Engineer: The target is a bacterial aspartyl protease: MGLTHVSVKVGNPANGRQTEEVRCLVDSGAIYSLVPRPVLRRLGIKPHSTREFVLANGDVIRRRLATATFEYSGLRGDSMVIVGEPGDDALLGATTLEGFGLVLDPFRRELRPMQLPLKTLARIKQEIKRSREN

The starting minibinder is: MTLEEFKKIAKEKLKDNPELLKEFLEDLEKEDFYPEYEDIDGYGILYAEDEKNNITLQVSLDEGDVYKFYYQNKKTGEVIVKKYKKKQ

A model of the two together, with the target as the first chain:
């Protein structure tokens, strides 16, 4: 399996003038994107909270969280990020991708727009209607 | 912050881990480091990176308890990670 990397611009939500390009591993299995701490520091992004994560082996780790602006292919949005520890890879995670309406195309190894399903809402409404009739 | 201010913080925060403190202070003498200390909600880090960006040191704390030490030397390729059990 090939690893997919994309370059995104990261910026400070409080100061939208300065950005830094970060090469990220696309990891749809990660909830949050991860930005290296030196990048966040240079952008003036301060951590604001912590969160515990449960690893596959059951261990609990704690990580600092921040909010960063991401820019990719004309799209822009803010996302919560894990503040990277030394040795961590930069990651582009699920919440950031969903915020852009993007999905990884693993065959072409690129991000592409996602078709947002309105039909799921319609299906739920039909199931509710059927239940009420009985 | 100055290196002297940072060492004072390190001595306070690592007082219960004297072997780590000795090792950390010895490592800090090897190069000209840019130090940084942060603490959010009891999650703290003692971080230092040298001017040449070859060496990184970090000690991670949770409510004052050391739980991880990280050292990397990019010139030699050496990486040291030490994990610590939380004190009760």
């Amino acid at each position: 399996m090939g690893l997919t990397h994309v370059s995104v611009k990261v910026g400070n939500p409080a100061n939208g003038r300065q950005t830094e390009e970060v090469r990220c591993l696309v990891d749809s299995g990660a909830i949050y994107s991860l930005v290296p701490r030196p990048v966040l520091r240079r952008l003036g992004i301060k951590p604001h909270s912590t969160r515990e994560f449960v690893l596959a082996n059951g261990d609990v780790i704690r990580r600092r969280l921040a909010t960063a602006t991401f820019e990719y292919s004309g799209l822009r949005g803010d996302s919560m990020v894990i503040v990277g520890e030394p040795g961590d890879d930069a990651l582009l995670g699920a919440t950031t991708l969903e915020g852009f309406g993007l999905v990884l195309d693993p065959f072409r190894r690129e991000l592409r727009p996602m078709q947002l399903p309105l039909k799921t809402l319609a299906r739920i409404k039909q199931e509710i209607k059927r239940s009420r009739e009985n | 912050m100055t290196l002297e201010e940072f060492k004072k913080i390190a001595k306070e925060k690592l007082k219960d881990n004297p072997e780590l403190l000795k090792e950390f202070l010895e490592d800090l003498e090897k190069e000209d480091f840019y130090p940084e200390y942060e603490d959010i909600d009891g999650y703290g880090i003692l971080y230092a990176e040298d001017e040449k960006n070859n060496i990184t040191l970090q000690v991670s704390l949770d409510e004052g308890d050391v739980y991880k030490f990280y050292y990397q030397n990019k010139k030699t390729g050496e990486v040291i990670v030490k994990k610590y059990k939380k004190k009760q």

Analyst: Every structure and binding effect here is a computer prediction rather than a measurement.

Engineer: The first trial pairs Q58R with K68R. What happens?

Analyst: Binder Q58 hydrogen-bonds to target E85 and rests against P86, while binder K68 has no stable partner. The pair underperforms in silico, so the start remains the reference. No reliable bound arrangement emerges, and neither swap can be blamed alone.

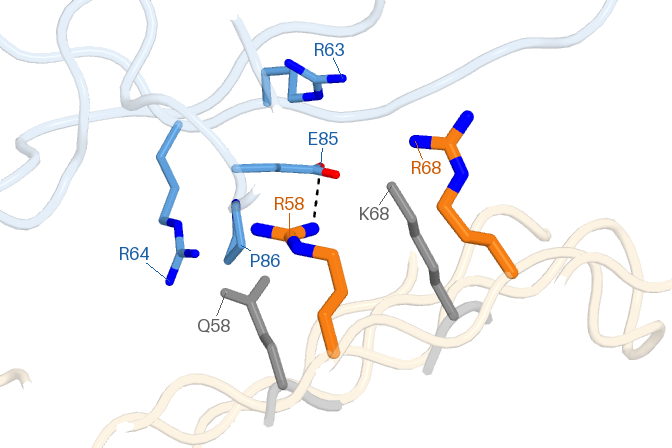
Q58R and K68R near target R63, R64, E85 and P86, with old side chains gray, new ones orange and target residues blue. Here and below, any dashes link polar atoms that lie close in one sampled model; only those that persist from model to model count as bonds in the text.

Engineer: What about Y34D, on the binder's first strand?

Analyst: The tyrosine makes no lasting contact. The modelled interface holds about level, and the swap is not kept. The aspartate forms a salt bridge with target R41, which binder Y47 now also touches, without evident benefit.

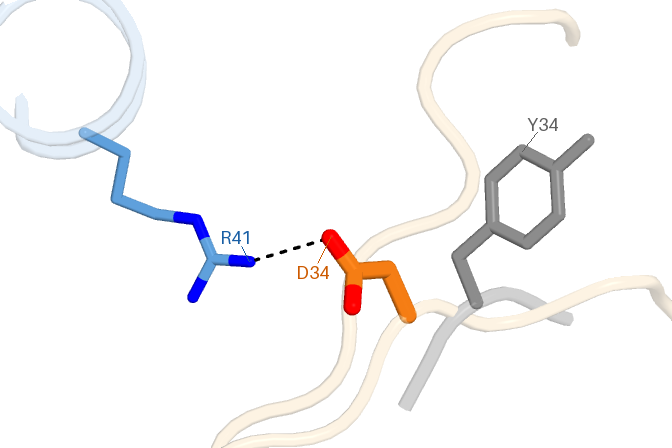
Y34D beside target R41.

Engineer: And V79L, on the fifth strand?

Analyst: The valine has no steady hold on the target. Leucine outperforms it in silico, giving a new reference. It reaches target G87, probably thanks to its extra length. Binder D41, Y70 and Q72 gain contacts with target T50, E85 and P86 respectively, while binder D62 loses its salt bridge to target R62.

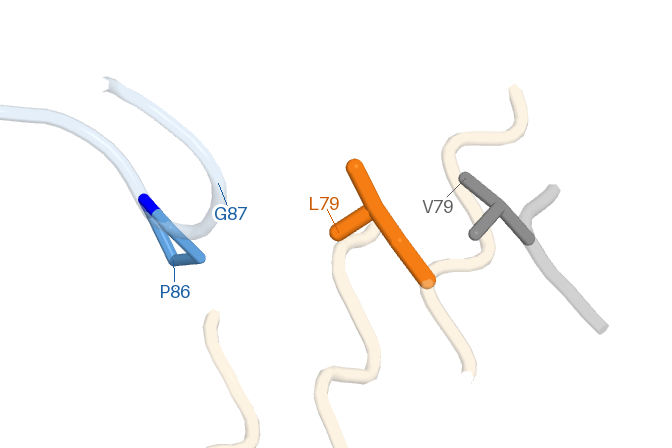
V79L beside target P86 and G87.

Engineer: How does Q72F fare?

Analyst: This fourth-strand glutamine lies against target P86. The modelled interface improves, and F72 joins L79 in the reference. Phenylalanine covers both P86 and G87, suggesting that a flat, nonpolar ring suits this target loop, even though binder L79 loses its packing there.

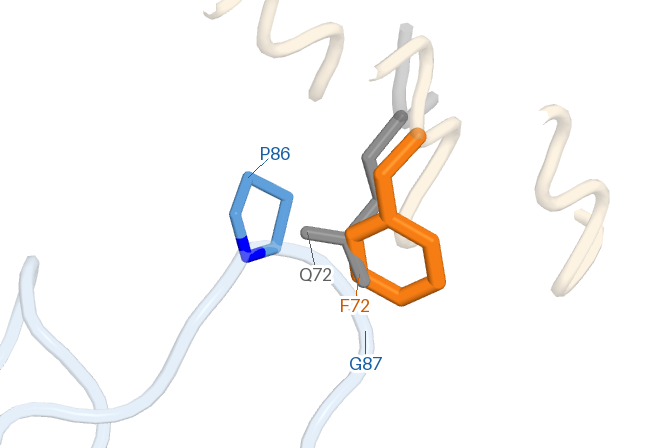
Q72F beside target P86 and G87.

Engineer: What comes of D41S with K68D?

Analyst: Binder D41, in a loop, hydrogen-bonds to target T50 and, through its backbone, to R62. Binder K68 sits near the similarly charged target R63. This variant underperforms badly in silico and cannot be placed with confidence. Losing the aspartate may outweigh any relief of repulsion, but the effects are not separated.

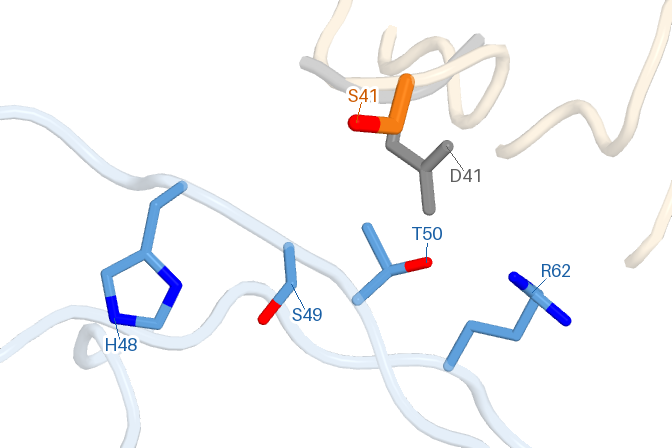
D41S near target H48, S49, T50 and R62.

Engineer: And S60R, on the third strand?

Analyst: The serine only grazes target E85. With arginine, the modelled interface deteriorates. It bridges to target E85 and hydrogen-bonds to the backbone of R62, but also approaches target R63 and R64. Repulsion there, along with lost packing by binder Y43, may cost more than the new bonds return.

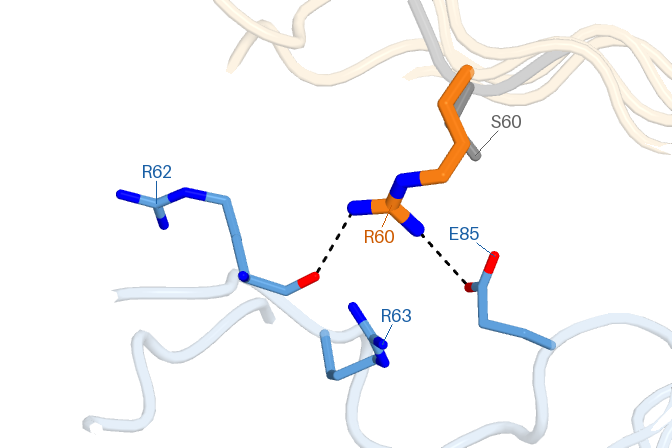
S60R near target R62, R63 and E85.

Engineer: What does D41Y do?

Analyst: It replaces the loop aspartate bonded to target T50 and R62, and the modelled interface deteriorates sharply. The tyrosine leans on target H48 and S49 instead. Bulk apparently cannot substitute for those hydrogen bonds.

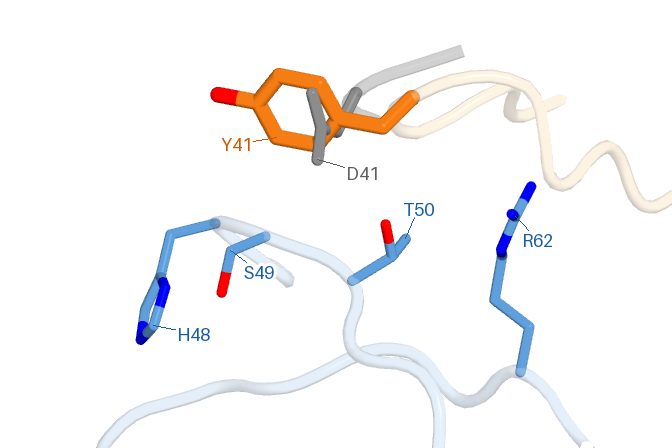
D41Y near target H48, S49, T50 and R62.

Engineer: How about I40D together with Y43F?

Analyst: First-strand I40 sits against target P47, H48 and S49, and second-strand Y43 against target T50, R62 and R64. The combination underperforms by a wide margin in silico, with no dependable pose. Putting charge into a nonpolar packing position is a plausible cause, though the lost hydroxyl could contribute.

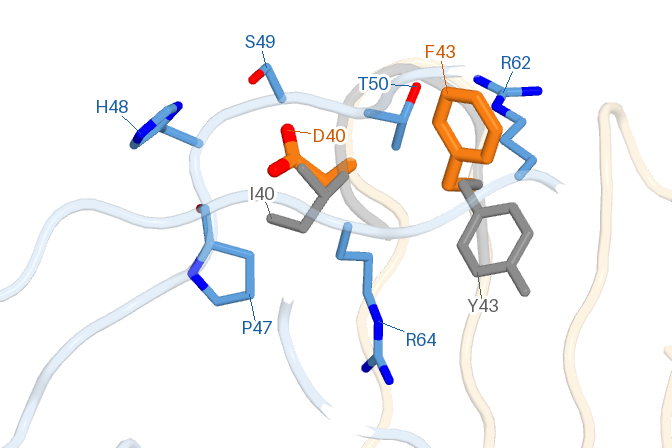
I40D and Y43F laid onto the earlier design's pose, near target P47, H48, S49, T50, R62 and R64.

Engineer: And L79K?

Analyst: In the reference, the leucine just brushes target P86 and G87. Lysine greatly underperforms it in silico. It touches target G87 and forms a salt bridge with D88, while binder E36 loses its bridge to target R41. These contacts do not readily explain so large a drop.

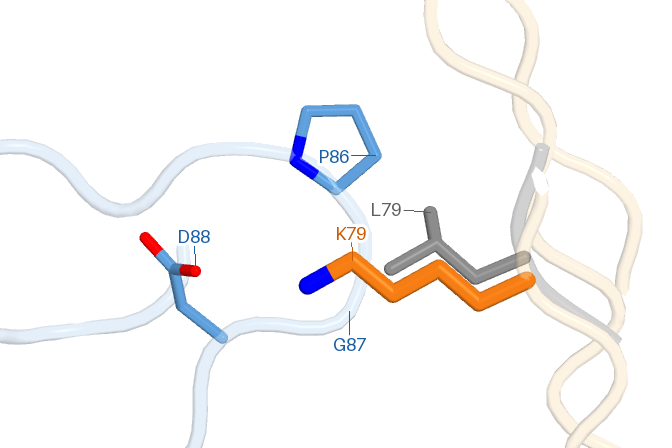
L79K near target P86, G87 and D88.

Engineer: What happens with Y47Q and F72D?

Analyst: Second-strand Y47 rests on target R37, and binder F72 covers target P86 and G87. The modelled interface deteriorates. The glutamine keeps its contact and adds a hydrogen bond to R37, but the aspartate reaches only P86. Reduced coverage of that target loop may be responsible, although two rings are removed at once.

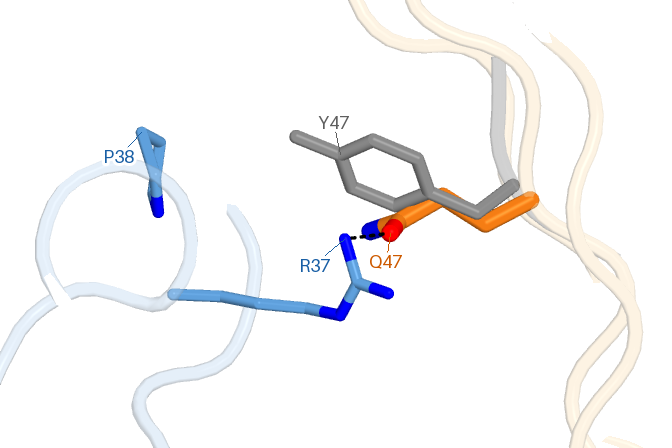
Y47Q near target R37 and P38.

Engineer: What about E38A with Y43G?

Analyst: First-strand E38 forms salt bridges with target R37 and R64 and touches P47. Binder Y43 lies along target T50, R62 and R64. Together the swaps underperform in silico. Alanine retains only the P47 contact and glycine has no stable partner, so either lost charge pairing or lost packing could matter.

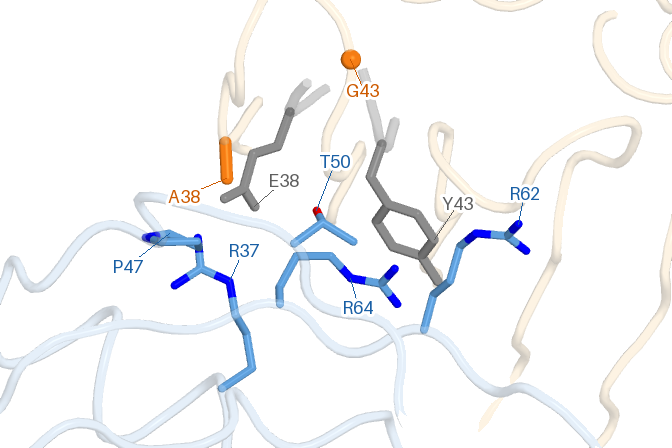
E38A and Y43G near target R37, P47, T50, R62 and R64.

Engineer: And Y43G by itself?

Analyst: The same ring comes away from target T50, R62 and R64, and the design performs about the same in silico, so the reference stands. Glycine scarcely reaches target R64, though binder D62 gains a salt bridge to it. The ring seems dispensable, which points to E38A as the liability in the previous trial, at least alongside glycine.

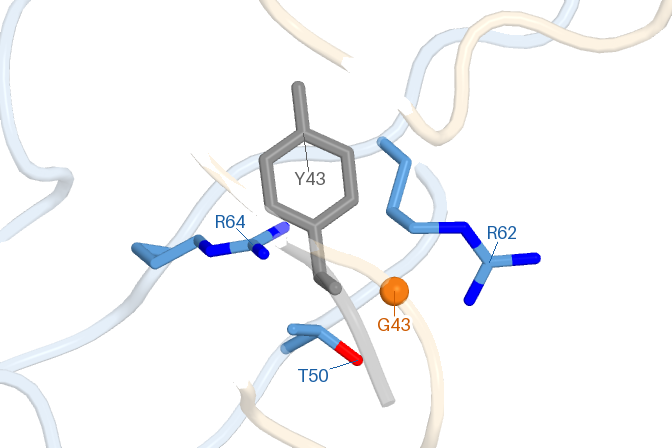
Y43G near target T50, R62 and R64.

Engineer: How does F72E compare?

Analyst: The phenylalanine spans target P86 and G87. With glutamate, the modelled interface deteriorates severely. The new side chain finds no steady contact, and binder E36 and E38 lose bridges to target R41 and R37 respectively. As with glutamine and aspartate, a polar group seems a poorer match for this loop than a ring.

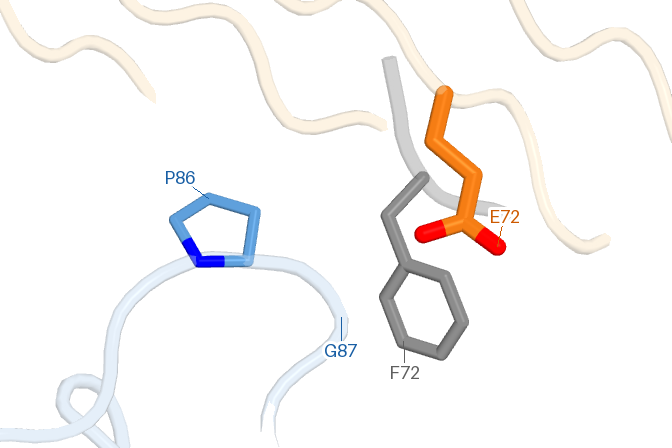
F72E beside target P86 and G87.

Engineer: What of E38V combined with F72Q?

Analyst: These replace the glutamate bridging target R37 and R64 and the ring over target P86 and G87. In silico, the variant underperforms heavily, and its placement is uncertain. Both swaps probably contribute, since valine cannot form salt bridges and glutamine has already ranked below phenylalanine here.

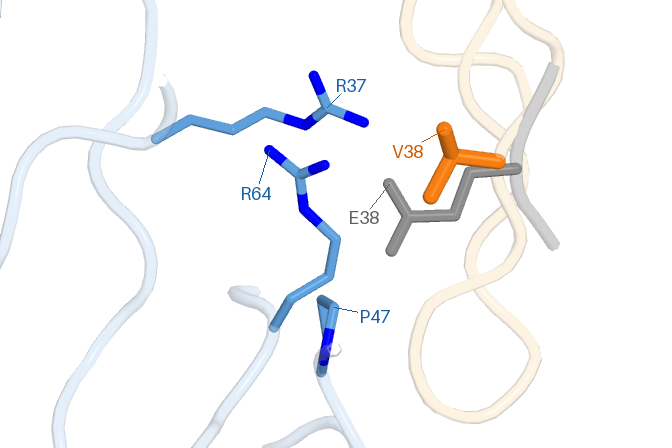
E38V laid onto the earlier design's pose, near target R37, P47 and R64.

Engineer: And Y34D with D62N?

Analyst: Neither binder Y34 nor the loop residue D62 has a steady contact in the reference. The modelled interface improves greatly, and both swaps are kept. D34 forms a salt bridge with target R41, while N62 stays free. Binder E38 adds packing and a backbone hydrogen bond to target R64, although binder Y43 and E36 lose some contacts. Y34D alone was neutral in an earlier background, so the gain may come from D62N, the pairing or the swaps kept since.

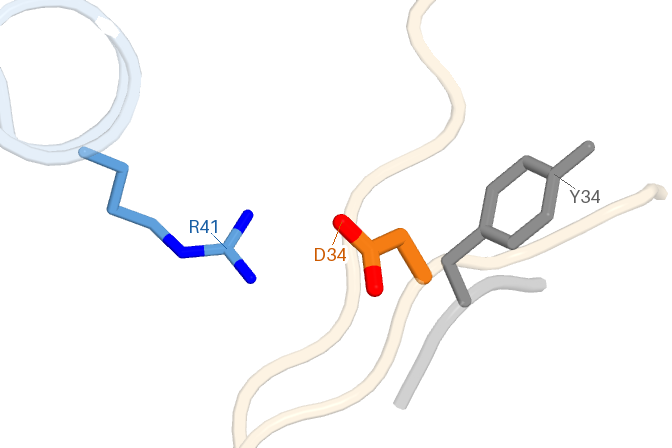
Y34D beside target R41.

Engineer: What does E49K do on the second strand?

Analyst: The glutamate nestles against target P38 and R41, forming a salt bridge with the latter. Lysine underperforms drastically in silico, leaving no trustworthy pose. Reversing the charge probably turns attraction to target R41 into repulsion.

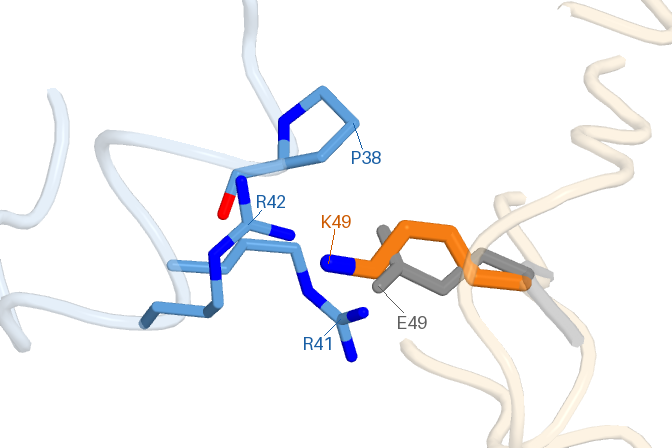
E49K laid onto the earlier design's pose, near target P38, R41 and R42.

Engineer: Which design ranks highest overall?

Analyst: The one carrying Y34D, D62N, Q72F and V79L, which far outperforms the start in silico and has a confidently predicted interface: MTLEEFKKIAKEKLKDNPELLKEFLEDLEKEDFDPEYEDIDGYGILYAEDEKNNITLQVSLNEGDVYKFYYFNKKTGELIVKKYKKKQ

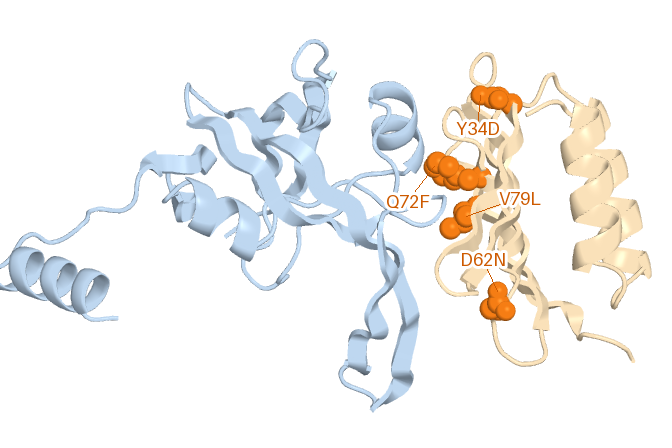
The final complex, with the target pale blue, the binder pale orange and side chains that differ from the start as orange spheres.

Engineer: So what does this target want from a binder?

Analyst: The predictions favor acidic side chains facing its arginines: binder D34, E36 and E49 around target R41, and binder E38 between target R37 and R64. They also favor an aromatic ring at binder position 72 over target P86 and G87, with binder T56, Q58 and Y70 packed around that proline and leucine nearby at 79. Along target P47 to T50, they favor the binder's nonpolar I40 and an aspartate at 41. Binder Y43 touches the target but appears replaceable.

They disfavor lysine at binder positions 49 and 79, arginine at 60, tyrosine at 41 and acids at 72. Removing the acid at 38 or adding one at 40 also looks costly, though only paired swaps show it. An extra salt bridge alone is no assurance of better predicted binding.